A nanobody against Sm protein F from Trichonephila

The nanobody covered a surface of Sm protein F, from Trichonephila, that was built mostly of beta strands. A patch of aliphatic and aromatic side chains lay there beside several glutamates and a histidine, offering both nonpolar and charged partners.

Target sequence: MSTVSVPIVNPKPFLRSLVGKWVNVKLKWGLEYRGRLVISDVYMNLQLELVEEYTEKEVHGRMDKLIIRCNNVLHIHELDNEETEKIVQYWQSRGRLEK

Starting nanobody: QVQLQESGGGLVQAGGSLTLSCAVSGLTDSTGVVGWFRQAPGKEREFVAAIRWIIGATYYTDSVKGRFTISRDNAKNTVFLQMNSLKPEDTAVYYCAANSNKAPPRVYREELYDYWGQGTQVTVSS

Residues are numbered sequentially along each chain, without an antibody numbering scheme. All structures and outcomes were computed, and none was checked by experiment.

At the start, the binder's CDR2 loop made most of the contacts. Its Ile55 and Ala57 met the nonpolar patch, while its Arg52 and Tyr59 both engaged the target's Glu53. From CDR3, Arg106 reached the target's Glu58 and His60. A script chose each substitution and made it in the baseline, meaning the best nanobody so far, with which the mutant was then compared.

The first mutant changed arginine 106 to asparagine in CDR3, and the modelled interaction stayed about as strong. Arginine had formed a salt bridge with the target's Glu58 and had both touched and hydrogen-bonded to its His60. Asparagine only grazed His60, but the binder's Tyr108 gained a hydrogen bond to that residue's backbone, which may have offset the loss. The baseline was unchanged.

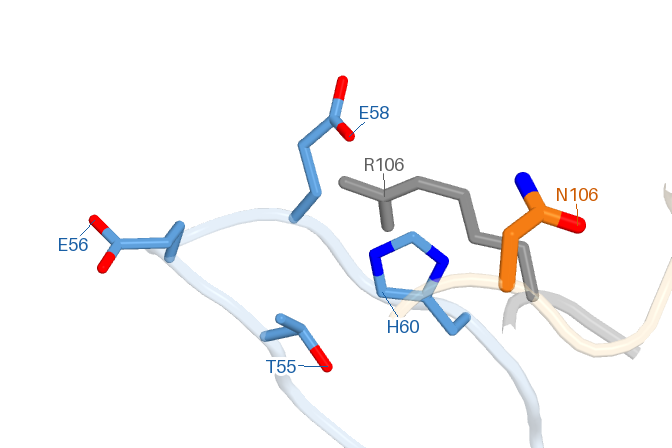
Arginine 106 to asparagine near the target's Glu56, Glu58 and His60, with the old side chain gray, the new one orange and target residues blue. Dashes in these pictures mark polar contacts in a single prediction; the text goes by what most predictions agree on, which may be fewer bonds.

Alanine 57 to leucine, in CDR2, underperformed in silico. Alanine's methyl group had rested against the target's Met63, whereas the mutant could not be placed reliably on the target. Leucine ordinarily suits a methionine neighbor, so its branched shape may have fitted poorly here.

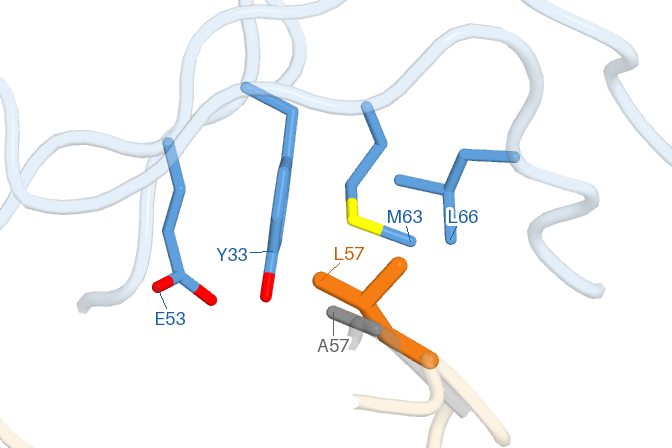
Alanine 57 to leucine, with the target's Tyr33, Glu53, Met63 and Leu66.

With isoleucine 55 changed to phenylalanine, the modelled interaction got weaker. Isoleucine had nestled among the target's Leu27, Tyr33, Leu66 and Ile68, and no dependable binding arrangement emerged without it. Both side chains are hydrophobic, which suggested that the wider, rigid ring was the difficulty.

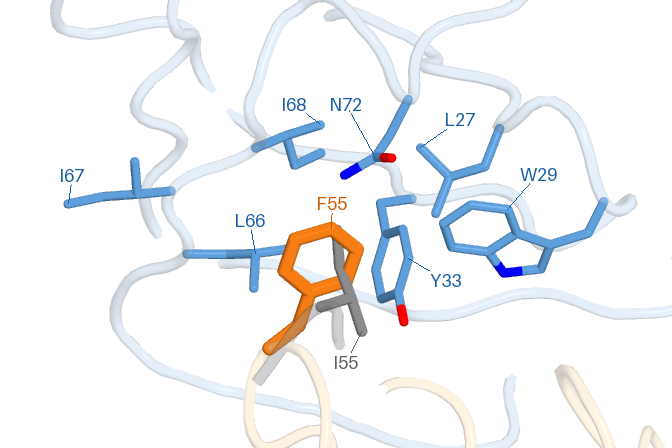
Isoleucine 55 to phenylalanine, with target residues including Leu27, Tyr33, Leu66 and Ile68.

Glycine 56 to valine, also in CDR2, was inferior by the score. Glycine had only brushed the target's Leu66, and the mutant's position on the target was uncertain. So faint a contact explained little, but glycine permits backbone angles that valine resists, and the loop may have needed them.

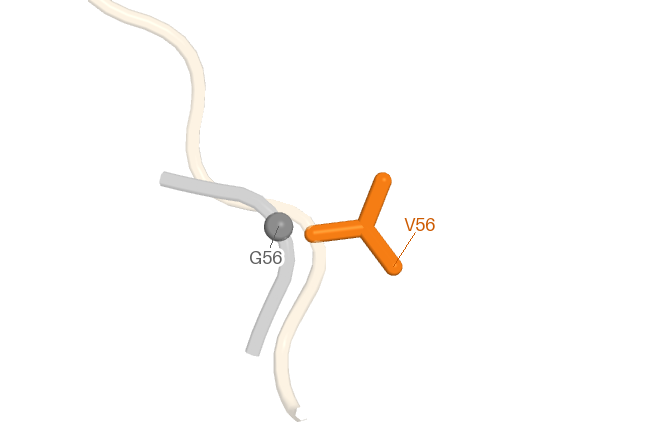
Glycine 56 to valine, with no target residue close enough to be drawn.

Changing arginine 52 to lysine gave a mutant expected to be a weaker binder. Arginine had lain against the target's Leu31 and formed a salt bridge with its Glu53. Lysine kept the positive charge, yet no trustworthy complex was predicted. Arginine's longer reach and flat guanidinium group, which can donate several hydrogen bonds, probably mattered as well.

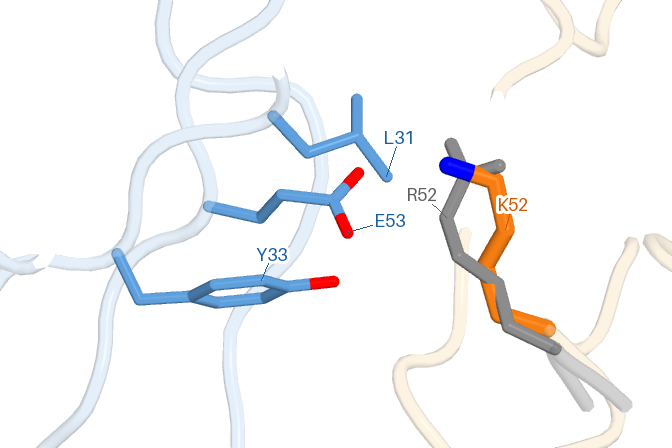
Arginine 52 to lysine, with the target's Leu31, Tyr33 and Glu53.

Proline 104 to leucine, in CDR3, outperformed the baseline in silico and was carried forward. Neither residue touched the target consistently, and the binder's Ile55 lost its contact with the target's Ile68. The contacts therefore did not explain the gain, though removing proline's backbone constraint may have let the loop settle differently.

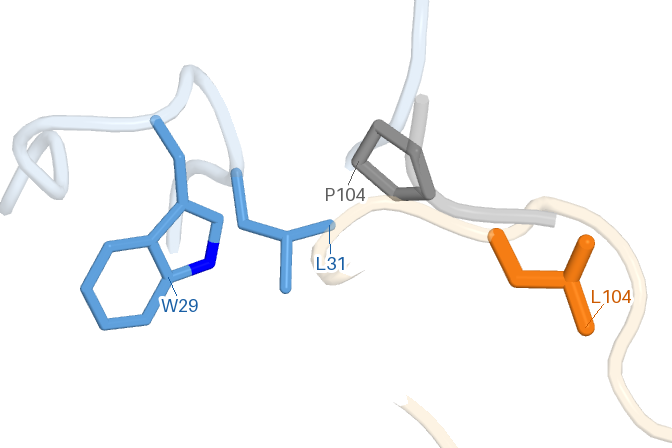
Proline 104 to leucine, with the target's Trp29 and Leu31.

Valine 107 to proline came out about level by the score. Valine had made no lasting contact, and proline merely skimmed the target's His60. This CDR3 position apparently tolerated a stiffer backbone without profiting from it, and valine stayed.

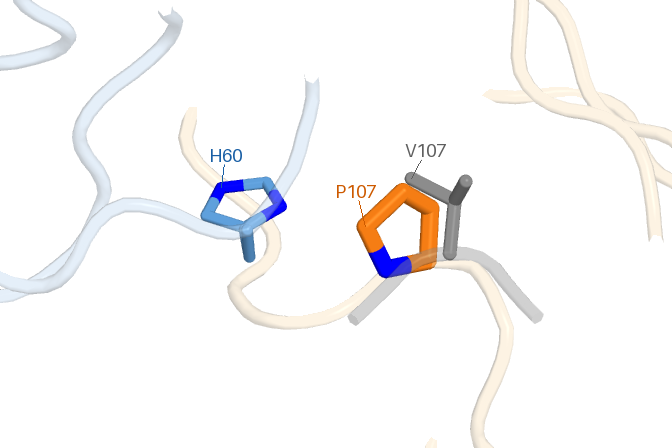
Valine 107 to proline, with the target's His60.

Shortening isoleucine 55 to valine left the modelled interaction essentially unchanged. In this baseline isoleucine touched the target's Leu27 and Tyr33, and valine kept both while also meeting Leu66. The two residues are nonpolar and branch at the beta carbon, so the patch seemed to accept either. Isoleucine was retained.

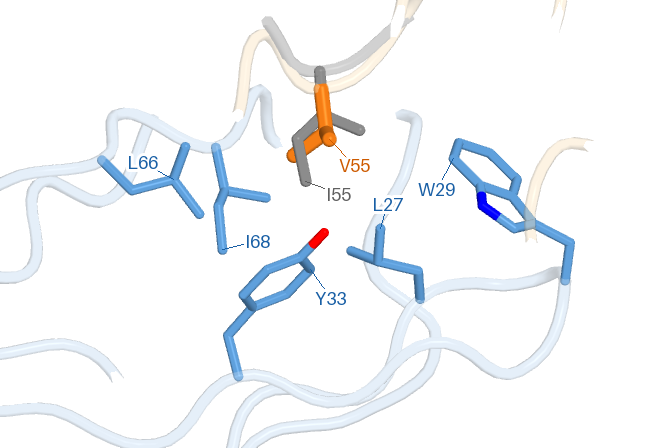
Isoleucine 55 to valine, with target residues including Leu27, Tyr33 and Leu66.

Isoleucine 55 to serine was expected to be a much weaker binder. Where isoleucine had leaned on the target's Leu27 and Tyr33, serine gave no well-defined complex. A small hydroxyl-bearing side chain covers little nonpolar surface and is costly to remove from water, which probably made it a poor partner for these residues.

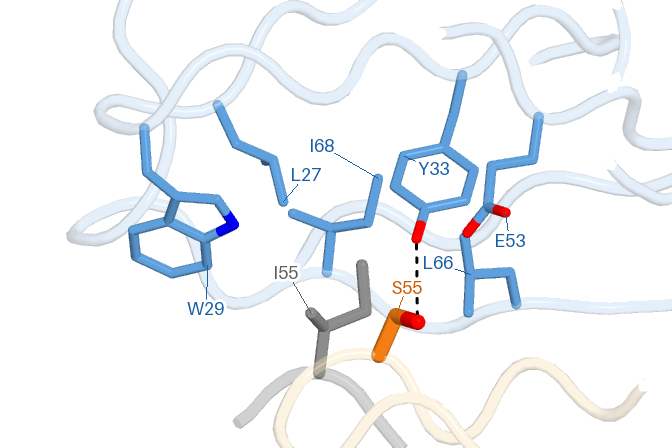
Isoleucine 55 to serine, with target residues including Leu27, Trp29 and Tyr33.

The modelled interaction weakened when alanine 57 was changed to arginine. Alanine's modest contact with the target's Met63 gave way to an uncertain placement of the binder. Although the target's Glu53 lay nearby, a long, charged side chain may have been ill suited to the otherwise largely nonpolar surroundings.

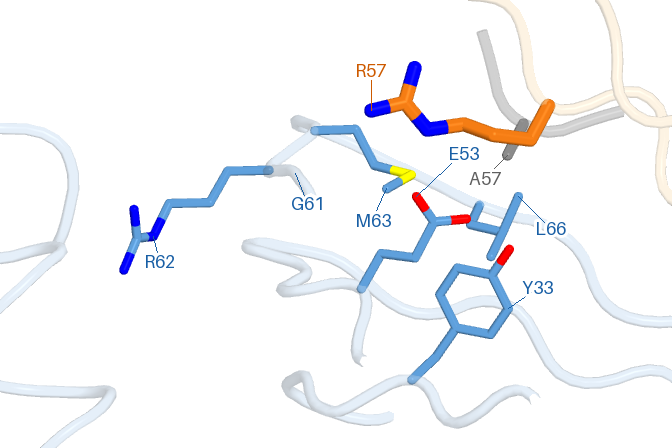
Arginine replacing alanine 57, with target residues including Tyr33, Glu53, Met63 and Leu66.

Asparagine 99 to isoleucine, in CDR3, was superior by the score and joined Leu104 in the baseline. Neither side chain had a stable contact with the target. Elsewhere, the binder's Arg52 gained a hydrogen bond to the target's Tyr33, while the binder's Ala103 lost touch with the target's Leu31. The benefit was presumably indirect, arising from a shift in how the loops sat.

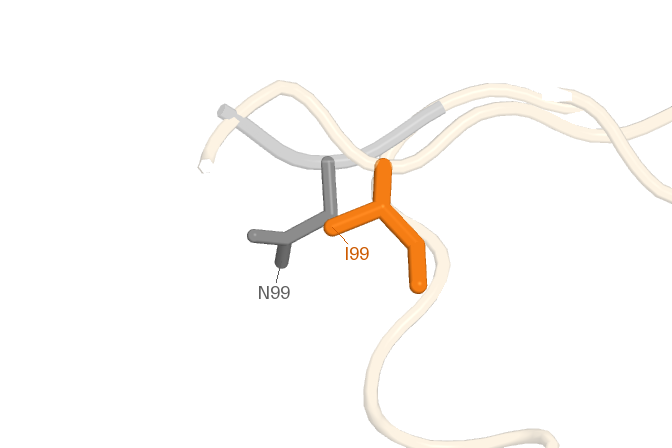
Asparagine 99 to isoleucine, with no target residue near enough to appear.

Glycine 56 to glutamine underperformed by a wide margin in silico. Glycine had again made only glancing contact with the target's Leu66, and the mutant had no reliable docked position. Both a branched nonpolar residue and a flexible polar one had now done worse here, strengthening the inference that the loop needed glycine's backbone freedom or small size.

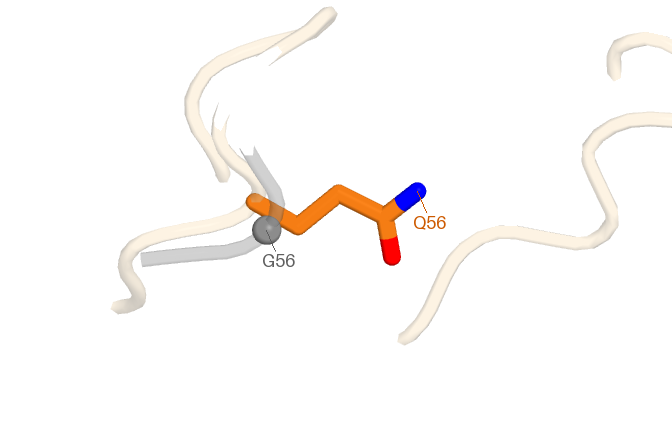
Glycine 56 to glutamine, with no target residue within drawing distance.

With alanine 57 changed to phenylalanine, the modelled interaction got stronger, and the mutant became the baseline. Alanine had reached only the target's Met63. The ring kept that contact and added the target's Tyr33, Val51, Glu53, Gly61, Arg62 and Leu66, apparently filling a hollow that alanine had left open. Given the results with leucine and arginine, a flat aromatic shape seemed more important than bulk, although those mutants had been made in earlier baselines.

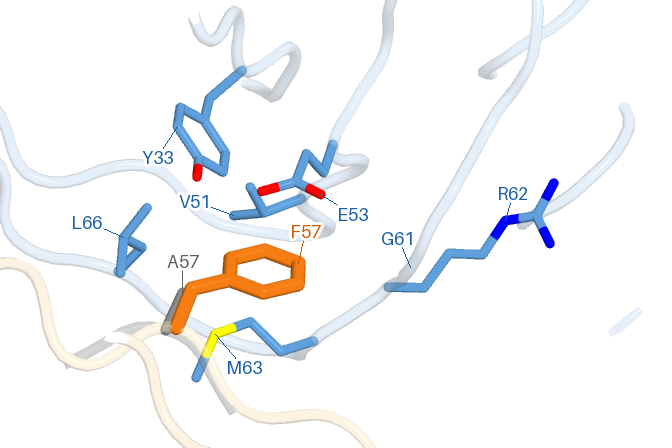
Alanine 57 to phenylalanine, with the target's Tyr33, Val51, Glu53, Gly61, Arg62, Met63 and Leu66.

Arginine 106 to leucine was far inferior by the score. By now arginine formed salt bridges with both Glu56 and Glu58 of the target and lay against its His60. With leucine, the complex could not be modelled with confidence. Asparagine had been tolerated in the starting design, so charge was not always essential. This acidic edge may have required at least a polar residue, or the later baseline may have depended more on arginine.

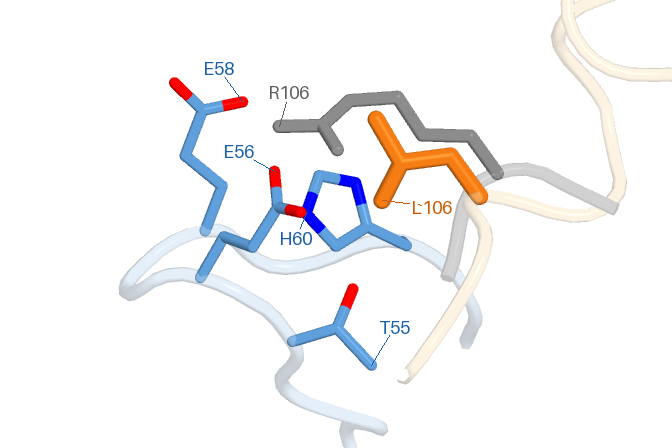
Arginine 106 to leucine, with the target's Thr55, Glu56, Glu58 and His60.

Isoleucine 55 to tyrosine underperformed in silico. Isoleucine had been touching the target's Leu27, Trp29 and Tyr33. Tyrosine instead met the target's Ile68 and hydrogen-bonded to its Asn72 and to the backbone of its Arg69. The new bonds apparently did not repay the loss of the original nonpolar contacts, and as with phenylalanine, a ring seemed the wrong shape for this spot.

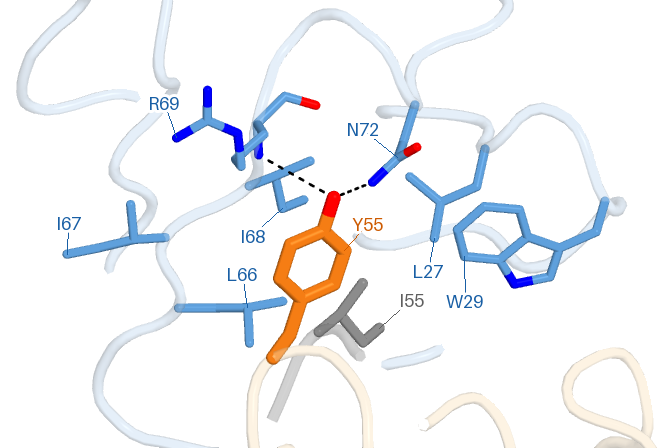
Isoleucine 55 to tyrosine, with target residues including Leu27, Trp29, Ile68, Arg69 and Asn72.

Substituting isoleucine 54 to asparagine in CDR2 produced a mutant expected to be a stronger binder, which was kept. Isoleucine had just grazed the target's Asn72, asparagine made no persistent contact, and the binder's Pro105 moved off the target's His60. These changes did not account for the improvement. Possibly a polar residue was more comfortable at a position so little covered by the target.

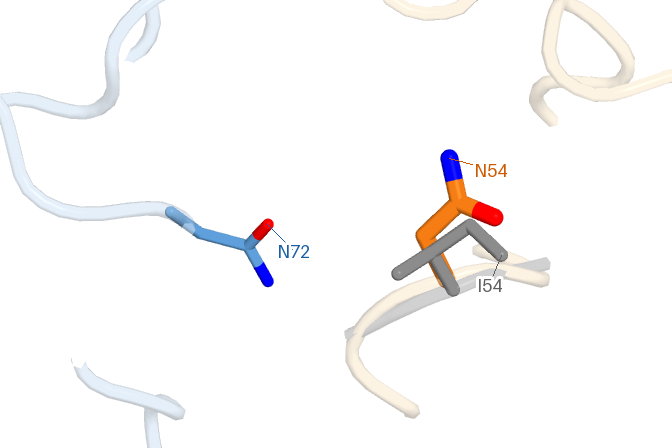
Isoleucine 54 to asparagine, with the target's Asn72.

Alanine 103 to aspartate, in CDR3, made the modelled interaction much weaker. Alanine had sat against the target's Trp29, whereas aspartate held no regular contact. A methyl group can rest comfortably on an indole ring, but a carboxylate prefers water, which probably drew this part of the loop away.

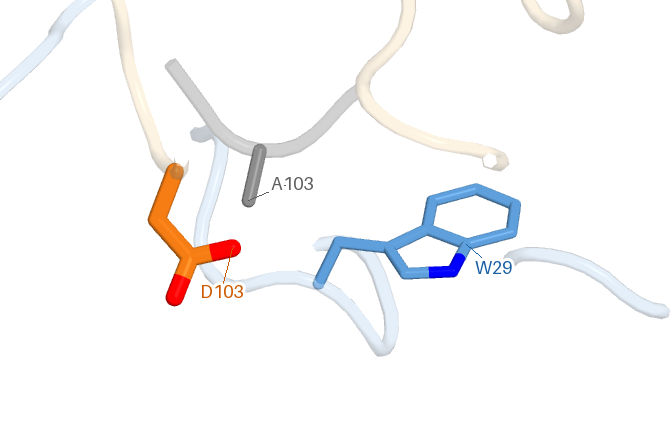
Alanine 103 to aspartate, with the target's Trp29.

Phenylalanine 57 to serine was expected to bind far more weakly. Of the ring's partners on the target, serine kept only Met63 and Leu66. Elsewhere the binder's Ile55, Tyr59 and Pro105 gained contacts with the target's Trp29, Met63 and His60, respectively. These evidently did not compensate, supporting the idea that the ring's broad fit mattered.

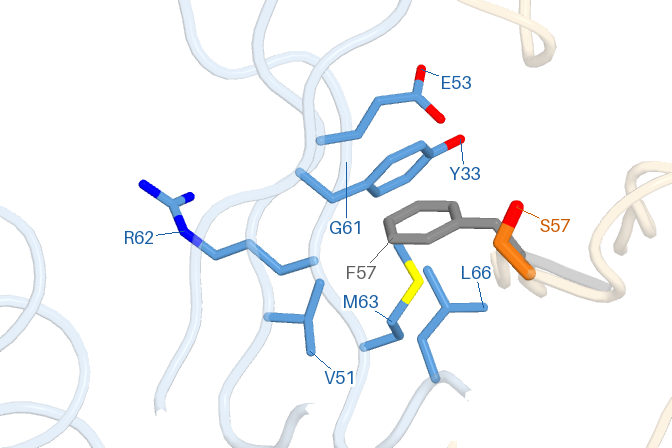
Phenylalanine 57 to serine, with target residues including Tyr33, Val51, Met63 and Leu66.

The best design overall carried proline 104 to leucine, asparagine 99 to isoleucine, alanine 57 to phenylalanine and isoleucine 54 to asparagine. It was far superior to the starting nanobody by the score, and its interface was predicted with confidence.

Final nanobody: QVQLQESGGGLVQAGGSLTLSCAVSGLTDSTGVVGWFRQAPGKEREFVAAIRWNIGFTYYTDSVKGRFTISRDNAKNTVFLQMNSLKPEDTAVYYCAAISNKALPRVYREELYDYWGQGTQVTVSS

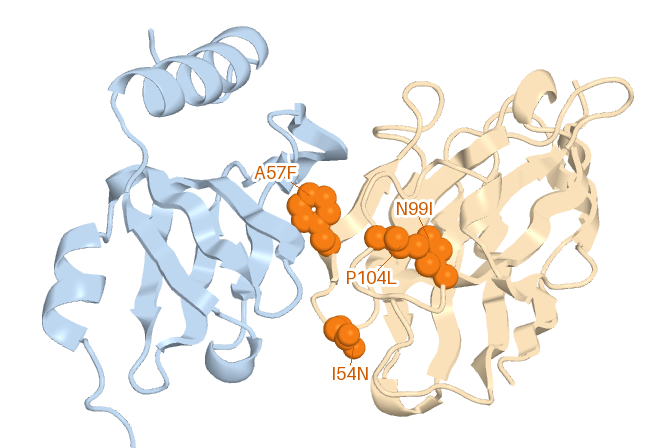
The whole final complex, with the target pale blue, the binder pale orange and the side chains that differ from the start as orange spheres.

Taken together, the predictions favored a nonpolar center in CDR2 flanked by polar contacts. Binder position 57 did best with phenylalanine, spread across the target's Tyr33, Val51, Met63 and Leu66. Position 55 suited isoleucine or valine against the target's Leu27 and Tyr33, with glycine kept at 56. The binder's Arg52 and Tyr59 held the target's Glu53, although Tyr59 was never varied. In CDR3, Arg106 matched the target's Glu56 and Glu58, while Ala103 and the untested Lys102 lay against the target's Trp29. The binder's Asn54, Ile99 and Leu104 were favored without steady contacts of their own.

The predictions argued against rings or serine at binder position 55, valine or glutamine at 56, and leucine, arginine or serine at 57. They also disfavored lysine at 52, a negative charge at 103 and a nonpolar leucine at 106, beside the target's glutamates.